The target is a CRISPR-associated endoribonuclease from Holdemanella.

Target sequence: MRLKIDLYKENFSIPIGYNHILQGTIYNMLNYDSDGAFYHDVGYQVDDKIYKMFVFSNLVGSYTIQNKSMIFKDHFSFYVSAMDDYFIERIYEYCSSHKYLTMLNQKVMIKDIHILKENRIQGVEKVWIKTLSPISVYSTQDDFTTYYSPIQEEFEQLIRRNLLNKVYAYDLNYKQEVFEILEVKNVKERMVKYKDCFYKAYHLKMKIEVSPNLLHLIYNSGISSKGSCGFGMIEVCHEKNDLSI

Starting binder: MHKITPEMREFARLFHLFLMSQNYDPDVTDEEFQEQLEEIIEEIEQDDELYEFFLDFVKEYLAR

This is the structural model for those sequences.
Amino acid sequence: MRLKIDLYKENFSIPIGYNHILQGTIYNMLNYDSDGAFYHDVGYQVDDKIYKMFVFSNLVGSYTIQNKSMIFKDHFSFYVSAMDDYFIERIYEYCSSHKYLTMLNQKVMIKDIHILKENRIQGVEKVWIKTLSPISVYSTQDDFTTYYSPIQEEFEQLIRRNLLNKVYAYDLNYKQEVFEILEVKNVKERMVKYKDCFYKAYHLKMKIEVSPNLLHLIYNSGISSKGSCGFGMIEVCHEKNDLSI
Amino acid sequence: MHKITPEMREFARLFHLFLMSQNYDPDVTDEEFQEQLEEIIEEIEQDDELYEFFLDFVKEYLAR
Repeated sequence: MRLKIDLYKENFSIPIGYNHILQGTIYNMLNYDSDGAFYHDVGYQVDDKIYKMFVFSNLVGSYTIQNKSMIFKDHFSFYVSAMDDYFIERIYEYCSSHKYLTMLNQKVMIKDIHILKENRIQGVEKVWIKTLSPISVYSTQDDFTTYYSPIQEEFEQLIRRNLLNKVYAYDLNYKQEVFEILEVKNVKERMVKYKDCFYKAYHLKMKIEVSPNLLHLIYNSGISSKGSCGFGMIEVCHEKNDLSI
Repeated sequence: MHKITPEMREFARLFHLFLMSQNYDPDVTDEEFQEQLEEIIEEIEQDDELYEFFLDFVKEYLAR
């Protein structure tokens, strides 16, 4: 399930590396009645790992950069999706019952909220997708981290491995799943700060061949192991509108 | 005045990518990007506050 949350605050200042702050805002809305704390901790537990299967977008709005900060003029928005509909329903209930949310210890007006319809496919299809938050693909070996660009074979290979790991973590009985990158365009490199770490990541559009279950997983958990940190949110493109940008 | 050495130019590129923000307009060409990079390097060399911000970025990027 996916939400769009429309916000308003004149001259709202937030650090350029804001993903941790936006993540905290999402968790604060879940913690409204203390039940959110249990939802955080109980996630999808598999062996020694807890998989929190949600993803969020960049902040969208008119802004300027000043003194290590982004300054949003007035209106801004973000999207959040999760595999568990209850996660999204909790945020929707918060936003429907409050005029304001707290972001960076500031009150921000909630202008509107939208539940977005997921367009599911019925079989293996070729679709165009675009990023709403940049995709980070990396491997770490002996304390050395390597980041892979969309033109490298490892980019697709590691994305596919991550998707299979998510299928296992959710205990999903998926059979004969398909994910293949057919074409990549509009690639833009980004340097993204999350807490005390920098991540190399990419905004892009790409054409994929994908099975229905994997597209649903990608839509609601992102293309990345860092979906809950604000990486790898995607939207399925409509041919006429999304190909012109 | 400060000096960005050839060894520091990759950090200046990464710093520029960070300052562009995640929401940067994707229509910037490779040639325009290189021009912007040379401009930000000149600004880092001439502005003490921007130079300190650049050094803070490099320290944080290398910190583990």

All structures and binding effects here are computed predictions, and none has been measured.

## Mutant 1: F18G and F53Y

The binder's Phe18, on helix 1, nestles among target Ile16, Met191, Lys193 and Phe198, while its Phe53, on helix 3, leans on target Lys68. With F18G and F53Y, affinity will probably fall sharply. No reliable pose emerges. Glycine likely leaves a hydrophobic patch uncovered and loosens the helix, though the tyrosine may contribute. The starting design remains the incumbent, the best so far.

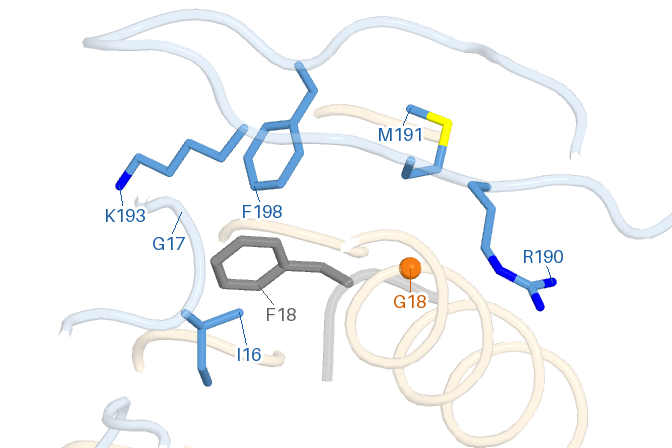
F18G beside target Ile16, Met191 and Phe198, with the old side chain gray, the new orange and the target's residues blue. In every panel, a dashed line is a polar contact in that particular model; the text goes by what most predictions agree on, which may be fewer bonds.

## Mutant 2: L17F and V28I

Binder Leu17 rests against target Glu189, and the backbone of binder Val28 hydrogen-bonds to target Lys188. Predicted affinity for L17F with V28I is far below the incumbent's. The binder cannot be placed with confidence, but a rigid ring at 17 may fit poorly against the target strand.

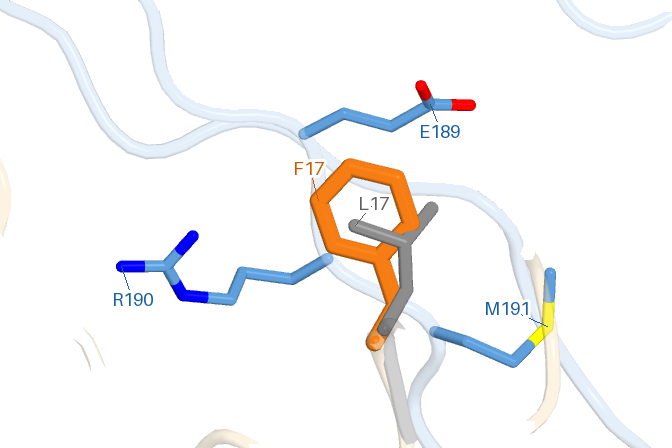
L17F laid onto the incumbent's pose, beside target Glu189, Arg190 and Met191.

## Mutant 3: L17I and Q22N

L17I reshapes the leucine lying on target Glu189. Q22N shortens a loop glutamine that touches target Tyr18 and Val192 and hydrogen-bonds to Asn19 and Asn58, its backbone bonding to Arg190 and His203. Against the incumbent, the pair is computed to be far better, and both mutations are carried forward.

Ile17 now spans target Glu189, Arg190 and Met191. Asn22 hydrogen-bonds to target Tyr18 and the Leu59 backbone, and touches Met70. The backbones of binder Met20 and Asn23 pick up target Arg190, although Asn23 gives up target Leu59 and Tyr63. The loop seems to seat better, but neither mutation can be credited alone.

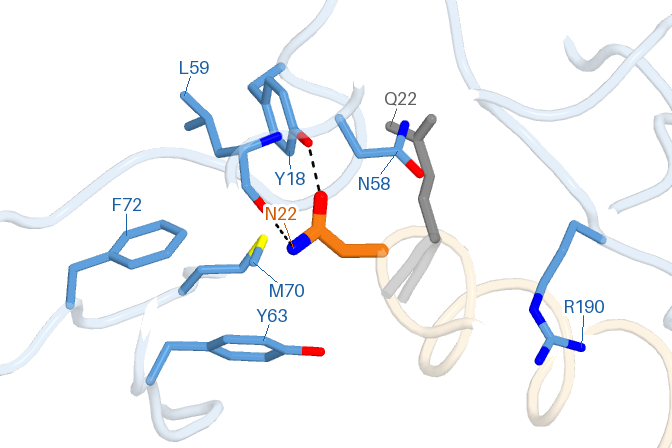
Q22N among target Tyr18, Asn58, Leu59 and Met70.

## Mutant 4: N22W and Y61I

Binder Asn22 bonds to target Tyr18 and Leu59, and binder Tyr61 covers target Met191 and Phe198. Swap in N22W and Y61I, and the binder is expected to end up much weaker. Its placement becomes uncertain. Tryptophan probably cannot reproduce asparagine's compact hydrogen bonding, and isoleucine lacks tyrosine's reach.

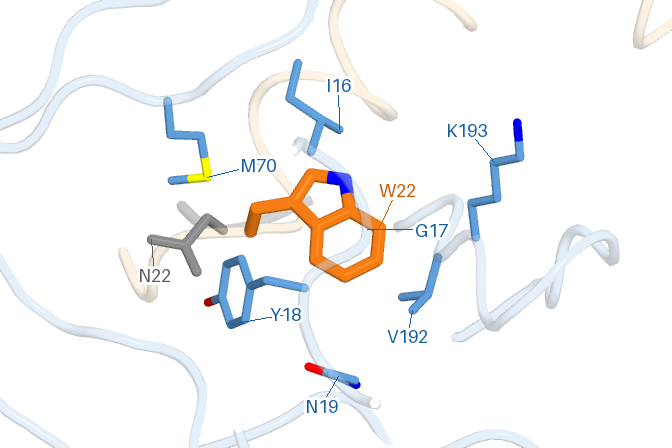
N22W near target Tyr18, Asn19 and Met70.

## Mutant 5: L14V and F18D

Binder Leu14 only grazes target Met191, whereas binder Phe18 sits against target Ile16, Met191 and Phe198. Given L14V and F18D, affinity is predicted to drop steeply. There is no trustworthy pose to inspect, but a carboxylate on that greasy patch is the likelier culprit, since burying an unpaired charge is costly.

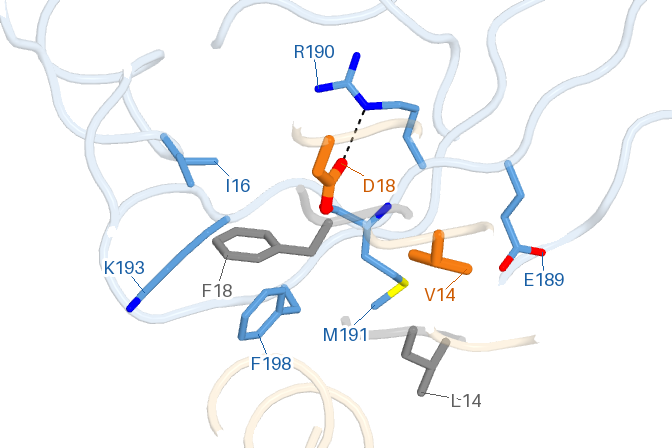
F18D and L14V with target Ile16, Met191 and Phe198.

## Mutant 6: I17E and D56Q

I17E replaces the isoleucine lying along target Glu189 to Met191, and D56Q neutralizes the salt-bridge partner of target Lys68. This mutant's modelled affinity is far lower than the incumbent's. No convincing complex forms. Repulsion from target Glu189 and loss of the bridge are both plausible causes.

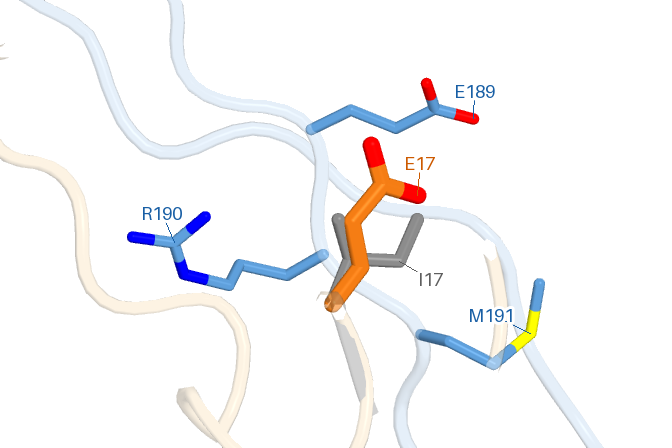
I17E superposed on the incumbent's pose, next to target Glu189, Arg190 and Met191.

## Mutant 7: N23Y and Y61M

Binder Asn23 meets target Arg190 through its backbone, and binder Tyr61 lies over target Met191 and Phe198. Set against the incumbent, N23Y with Y61M is predicted to be worse. Both new residues keep those contacts, but binder Asn22 and Pro26 lose their hydrogen bonds to target Leu59 and Asn186, respectively. The bulkier residue at 23 may unsettle the loop.

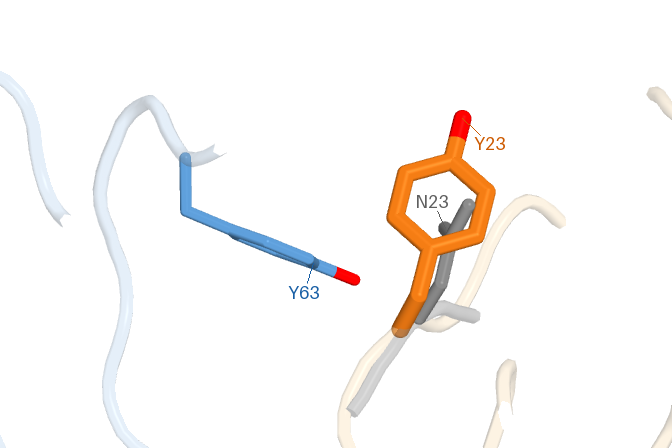
N23Y beside target Tyr63.

## Mutant 8: F11A and P26L

Binder Phe11 makes no lasting contact with the target, while binder Pro26 touches target Asn186 and bonds to it through the backbone. Put in F11A and P26L, and the predicted result is a much weaker binder.

Leu26 keeps Asn186 and adds target His203 and Lys205, yet binder Tyr24 loses contacts with target Asn186, Lys188 and Leu204. Proline may hold the loop in shape for Tyr24, and Phe11 may support the binder's own fold.

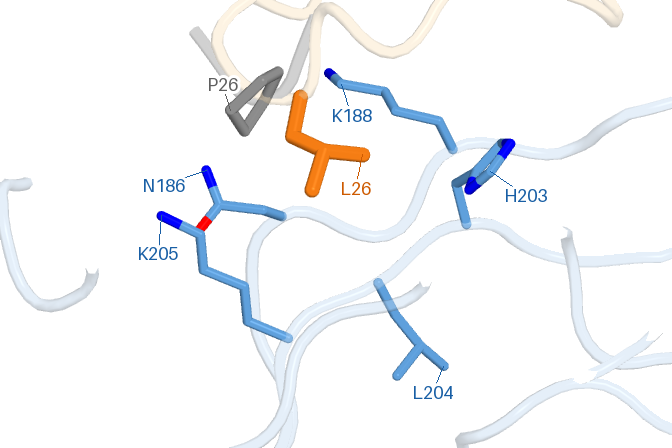
P26L with target Asn186, His203 and Lys205.

## Mutant 9: P26D and F53D

Binder Pro26 sits on target Asn186, and binder Phe53 on target Ile16 and Lys68. With P26D and F53D, affinity is expected to decrease greatly. The binder shifts: Asp53 forms a salt bridge with target Lys68 and the Asp26 backbone bonds to target Lys188, but binder Met20 releases target Arg190 and binder Asn22 loses its bond to target Tyr18. The new ion pair apparently cannot repay the lost packing and loop geometry.

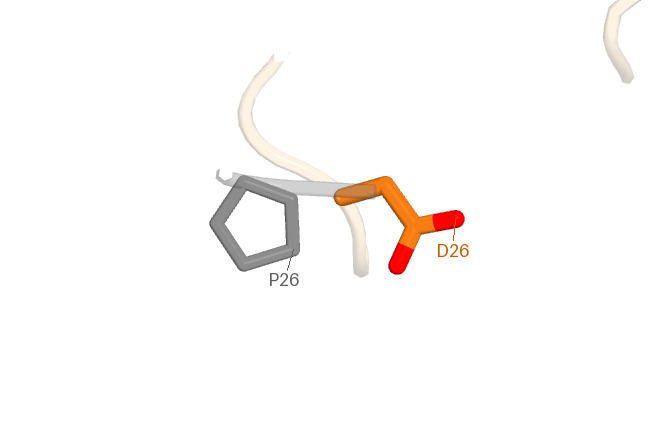
P26D with the old binder laid onto the new pose and no target residue near enough to draw.

## Mutant 10: L19V and S21H

Binder Leu19 just brushes target Ile16 and Ile65, and binder Ser21 only skims its surroundings, including target Ile16, Arg190 and Val192. For L19V with S21H, predicted affinity is higher, and this mutant becomes the incumbent.

Val19 settles onto target Ile16 and Ile65. His21 hydrogen-bonds to the target's Ile16 backbone and contacts Tyr18, Arg190 and Val192. Binder Ile17 also gains a main-chain hydrogen bond with target Met191, and binder Asn23 a bond to target Tyr63. Helix 1 seems to fit more snugly, through either mutation or both.

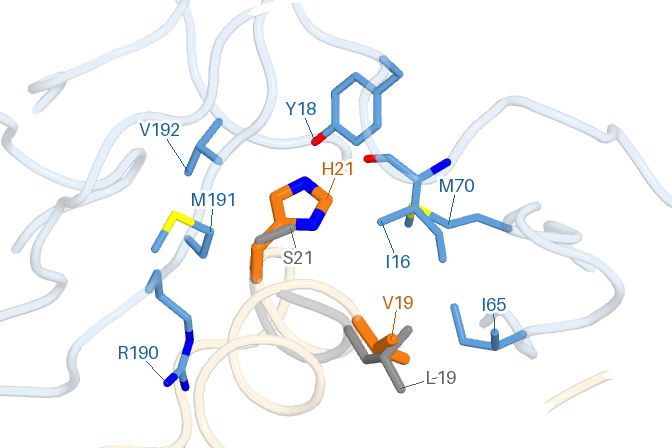
S21H and L19V among target Ile16, Tyr18, Ile65 and Val192.

## Mutant 11: I17Y and F18V

Binder Ile17 follows the target strand from Glu189 to Met191, and binder Phe18 covers target Ile16, Met191 and Phe198. Introduce I17Y and F18V, and modelled binding ends up far weaker. The pose is unresolved, but the pair plausibly crowds the strand while underfilling the hydrophobic patch next door.

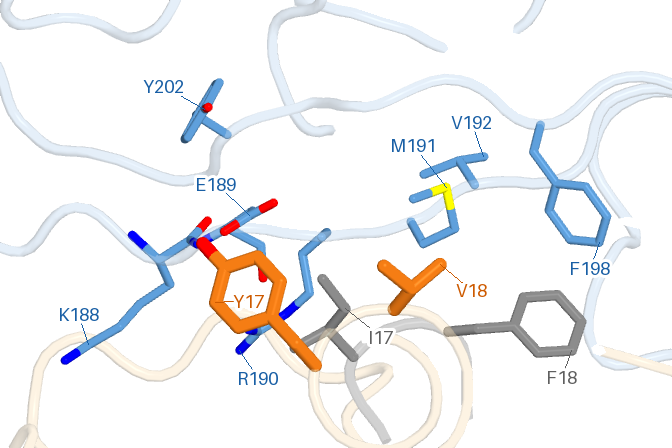
F18V and I17Y overlaid on the incumbent's pose, near target Glu189, Met191 and Phe198.

## Mutant 12: I17A and E60S

I17A trims the side chain spanning target Glu189 to Met191. E60S removes a glutamate that pairs with target Lys193 and touches Phe198. With both, affinity is predicted to fall a long way. Ala17 keeps the main-chain bond but no longer reaches Glu189, and Ser60 keeps Phe198 but loses the salt bridge. Either loss could matter.

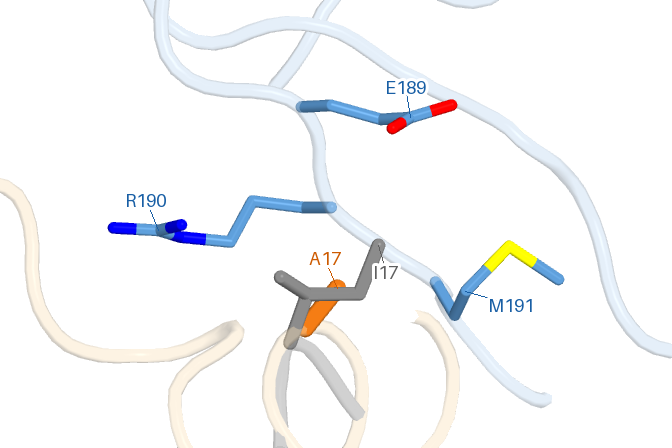
I17A against target Glu189, Arg190 and Met191.

## Mutant 13: I17K and F53W

I17K puts a positive charge where isoleucine meets target Glu189 to Met191, and F53W enlarges the ring on target Ile16 and Lys68. Computed affinity is lower than the incumbent's.

Trp53 adds target Ile65. Lys17 forms a salt bridge with target Glu189, but binder Arg13 loses its own, and the packing and main-chain bond from position 17 to target Met191 disappear. It looks as though one bridge merely replaces another at the cost of good contacts.

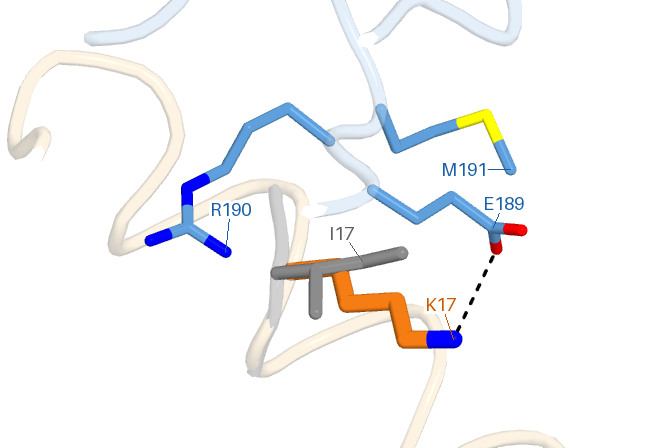
I17K alongside target Glu189, Arg190 and Met191.

## Mutant 14: I17V and P26S

I17V takes one carbon from the side chain on target Glu189 to Met191, and P26S replaces the proline against target Asn186 and Lys205. Relative to the incumbent, the prediction is far worse. No dependable pose is available to explain it. Thinner packing and a floppier loop may compound each other.

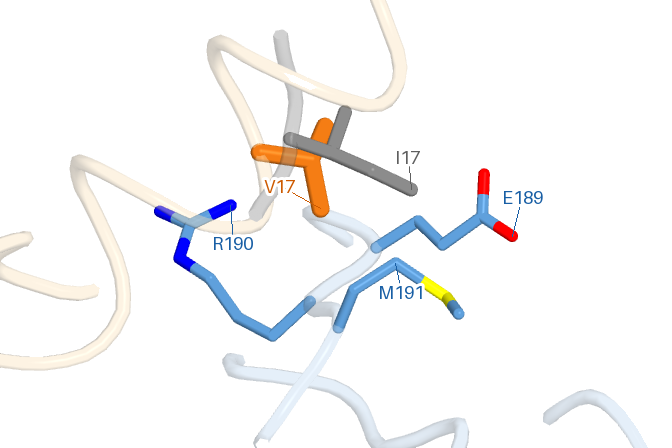
I17V near target Glu189, Arg190 and Met191.

## Mutant 15: H21E and D56Q

Binder His21 sits among target Ile16, Tyr18, Arg190 and Val192, and binder Asp56 pairs with target Lys68. Swap in H21E and D56Q, and the design is expected to bind much more weakly. The model finds no settled placement. Glutamate may be costly to bury even near an arginine, and glutamine cannot keep the salt bridge.

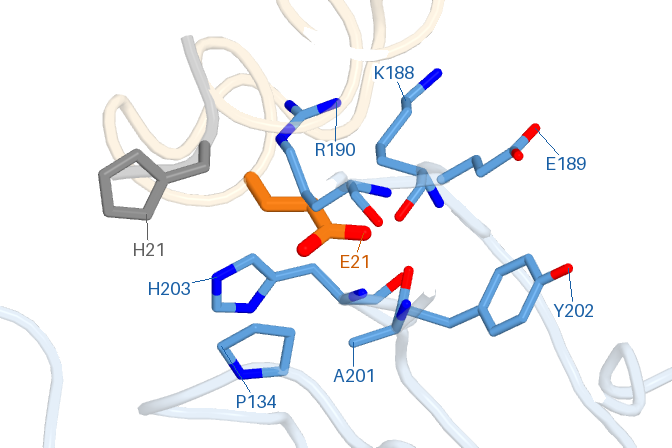
H21E laid onto the incumbent's pose, with target Lys188, Glu189, Arg190 and His203.

## Mutant 16: R13M and Y24F

Binder Arg13 forms a salt bridge with target Glu189. Binder Tyr24 hydrogen-bonds to the target backbone at Asn186 and Lys205 and lies against Lys188, His203 and Leu204. With R13M and Y24F, predicted affinity plunges. The binding mode is uncertain, but both mutations keep most of the bulk while deleting polar groups, which suggests that the charge, the hydroxyl or both matter.

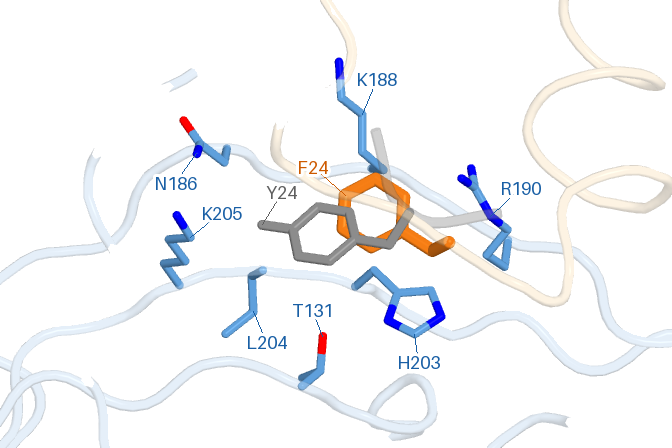
Y24F among target Asn186, Lys188, His203 and Lys205.

## Mutant 17: H21S and R64Q

H21S restores serine in place of the histidine contacting target Ile16, Tyr18, Arg190 and Val192. R64Q changes the binder's last residue, which has no stable target partner. This mutant's predicted affinity is higher, so it takes over as incumbent.

Ser21 makes only glancing contacts, whereas Gln64 lies against target Phe198 and hydrogen-bonds to its backbone. That added anchor is a plausible source of the gain, though it is not tested alone. The histidine's contacts appear dispensable here.

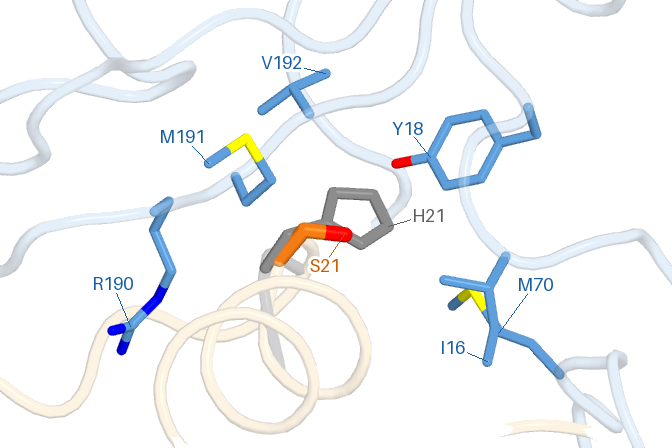
H21S beside target Ile16, Tyr18, Arg190 and Val192.

## Mutant 18: N23H and Y24E

Binder Asn23 bonds to target Tyr63 and Arg190. Binder Tyr24 bonds to target Asn186 and Lys205 and rests on Lys188, His203 and Leu204. Compared with the incumbent, N23H with Y24E is computed to be far worse. His23 holds on to Tyr63 but loses Arg190, and Glu24 scarcely reaches the target. Losing the tyrosine's ring and hydrogen bonds probably does most of the damage.

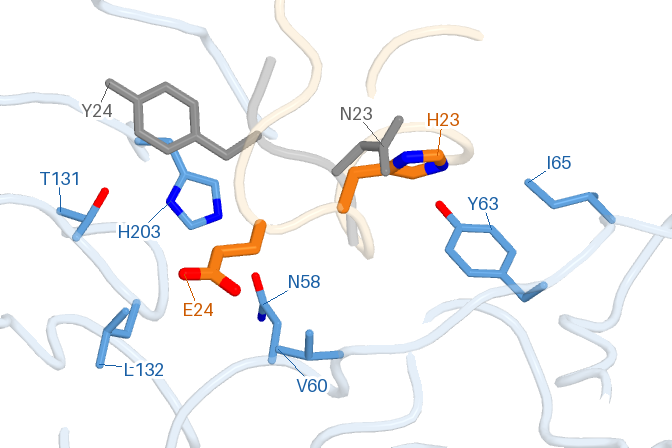
Y24E and N23H with target Asn58, Tyr63, Thr131 and His203.

## What this target wants

The best design is mutant 17, which carries L17I, L19V, Q22N and R64Q relative to the start and is predicted to bind far better.

Final binder: MHKITPEMREFARLFHIFVMSNNYDPDVTDEEFQEQLEEIIEEIEQDDELYEFFLDFVKEYLAQ

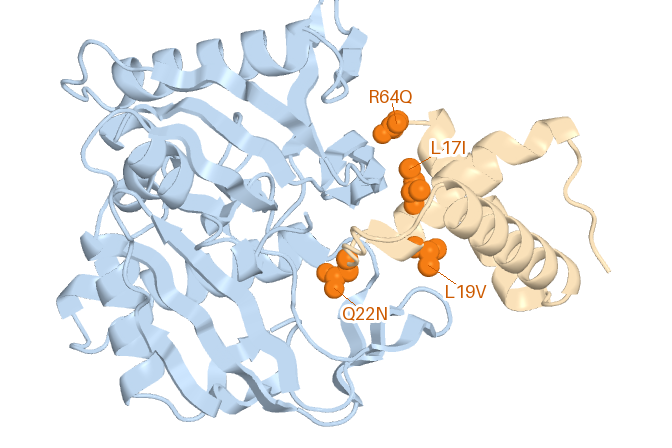
The final complex, with the target pale blue, the binder pale orange and the side chains that differ from the start as orange spheres.

Because the mutations come in pairs, preferences at single positions are inferences. On the binder's helix 1, the predictions favor closely fitted hydrophobic residues: isoleucine at 17 along target Glu189 to Met191, phenylalanine at 18 against target Ile16, Met191 and Phe198, and valine at 19 on target Ile16 and Ile65. Serine suffices at 21.

In the binder's loop, they favor precise hydrogen bonding and a restrained backbone. That means asparagine at 22 for target Tyr18 and Leu59, asparagine at 23 for target Tyr63 and Arg190, tyrosine at 24 for the target backbone at Asn186 and Lys205, and proline at 26.

Along helix 3, the favored binder keeps aromatics at 53, 57 and 61 over target Ile16, Met191 and Phe198, followed by a glutamine at 64 that reaches the Phe198 backbone. Binder Arg13, Asp56 and Glu60 supply complementary charges for target Glu189, Lys68 and Lys193, respectively.

The predictions disfavor designs that shrink or charge Phe18, put rings, charges or smaller residues at 17, replace Tyr24 or Pro26, or give up those salt bridges. A new contact is a poor trade in these models when it dislodges the loop or pulls helix 1 off the target strand.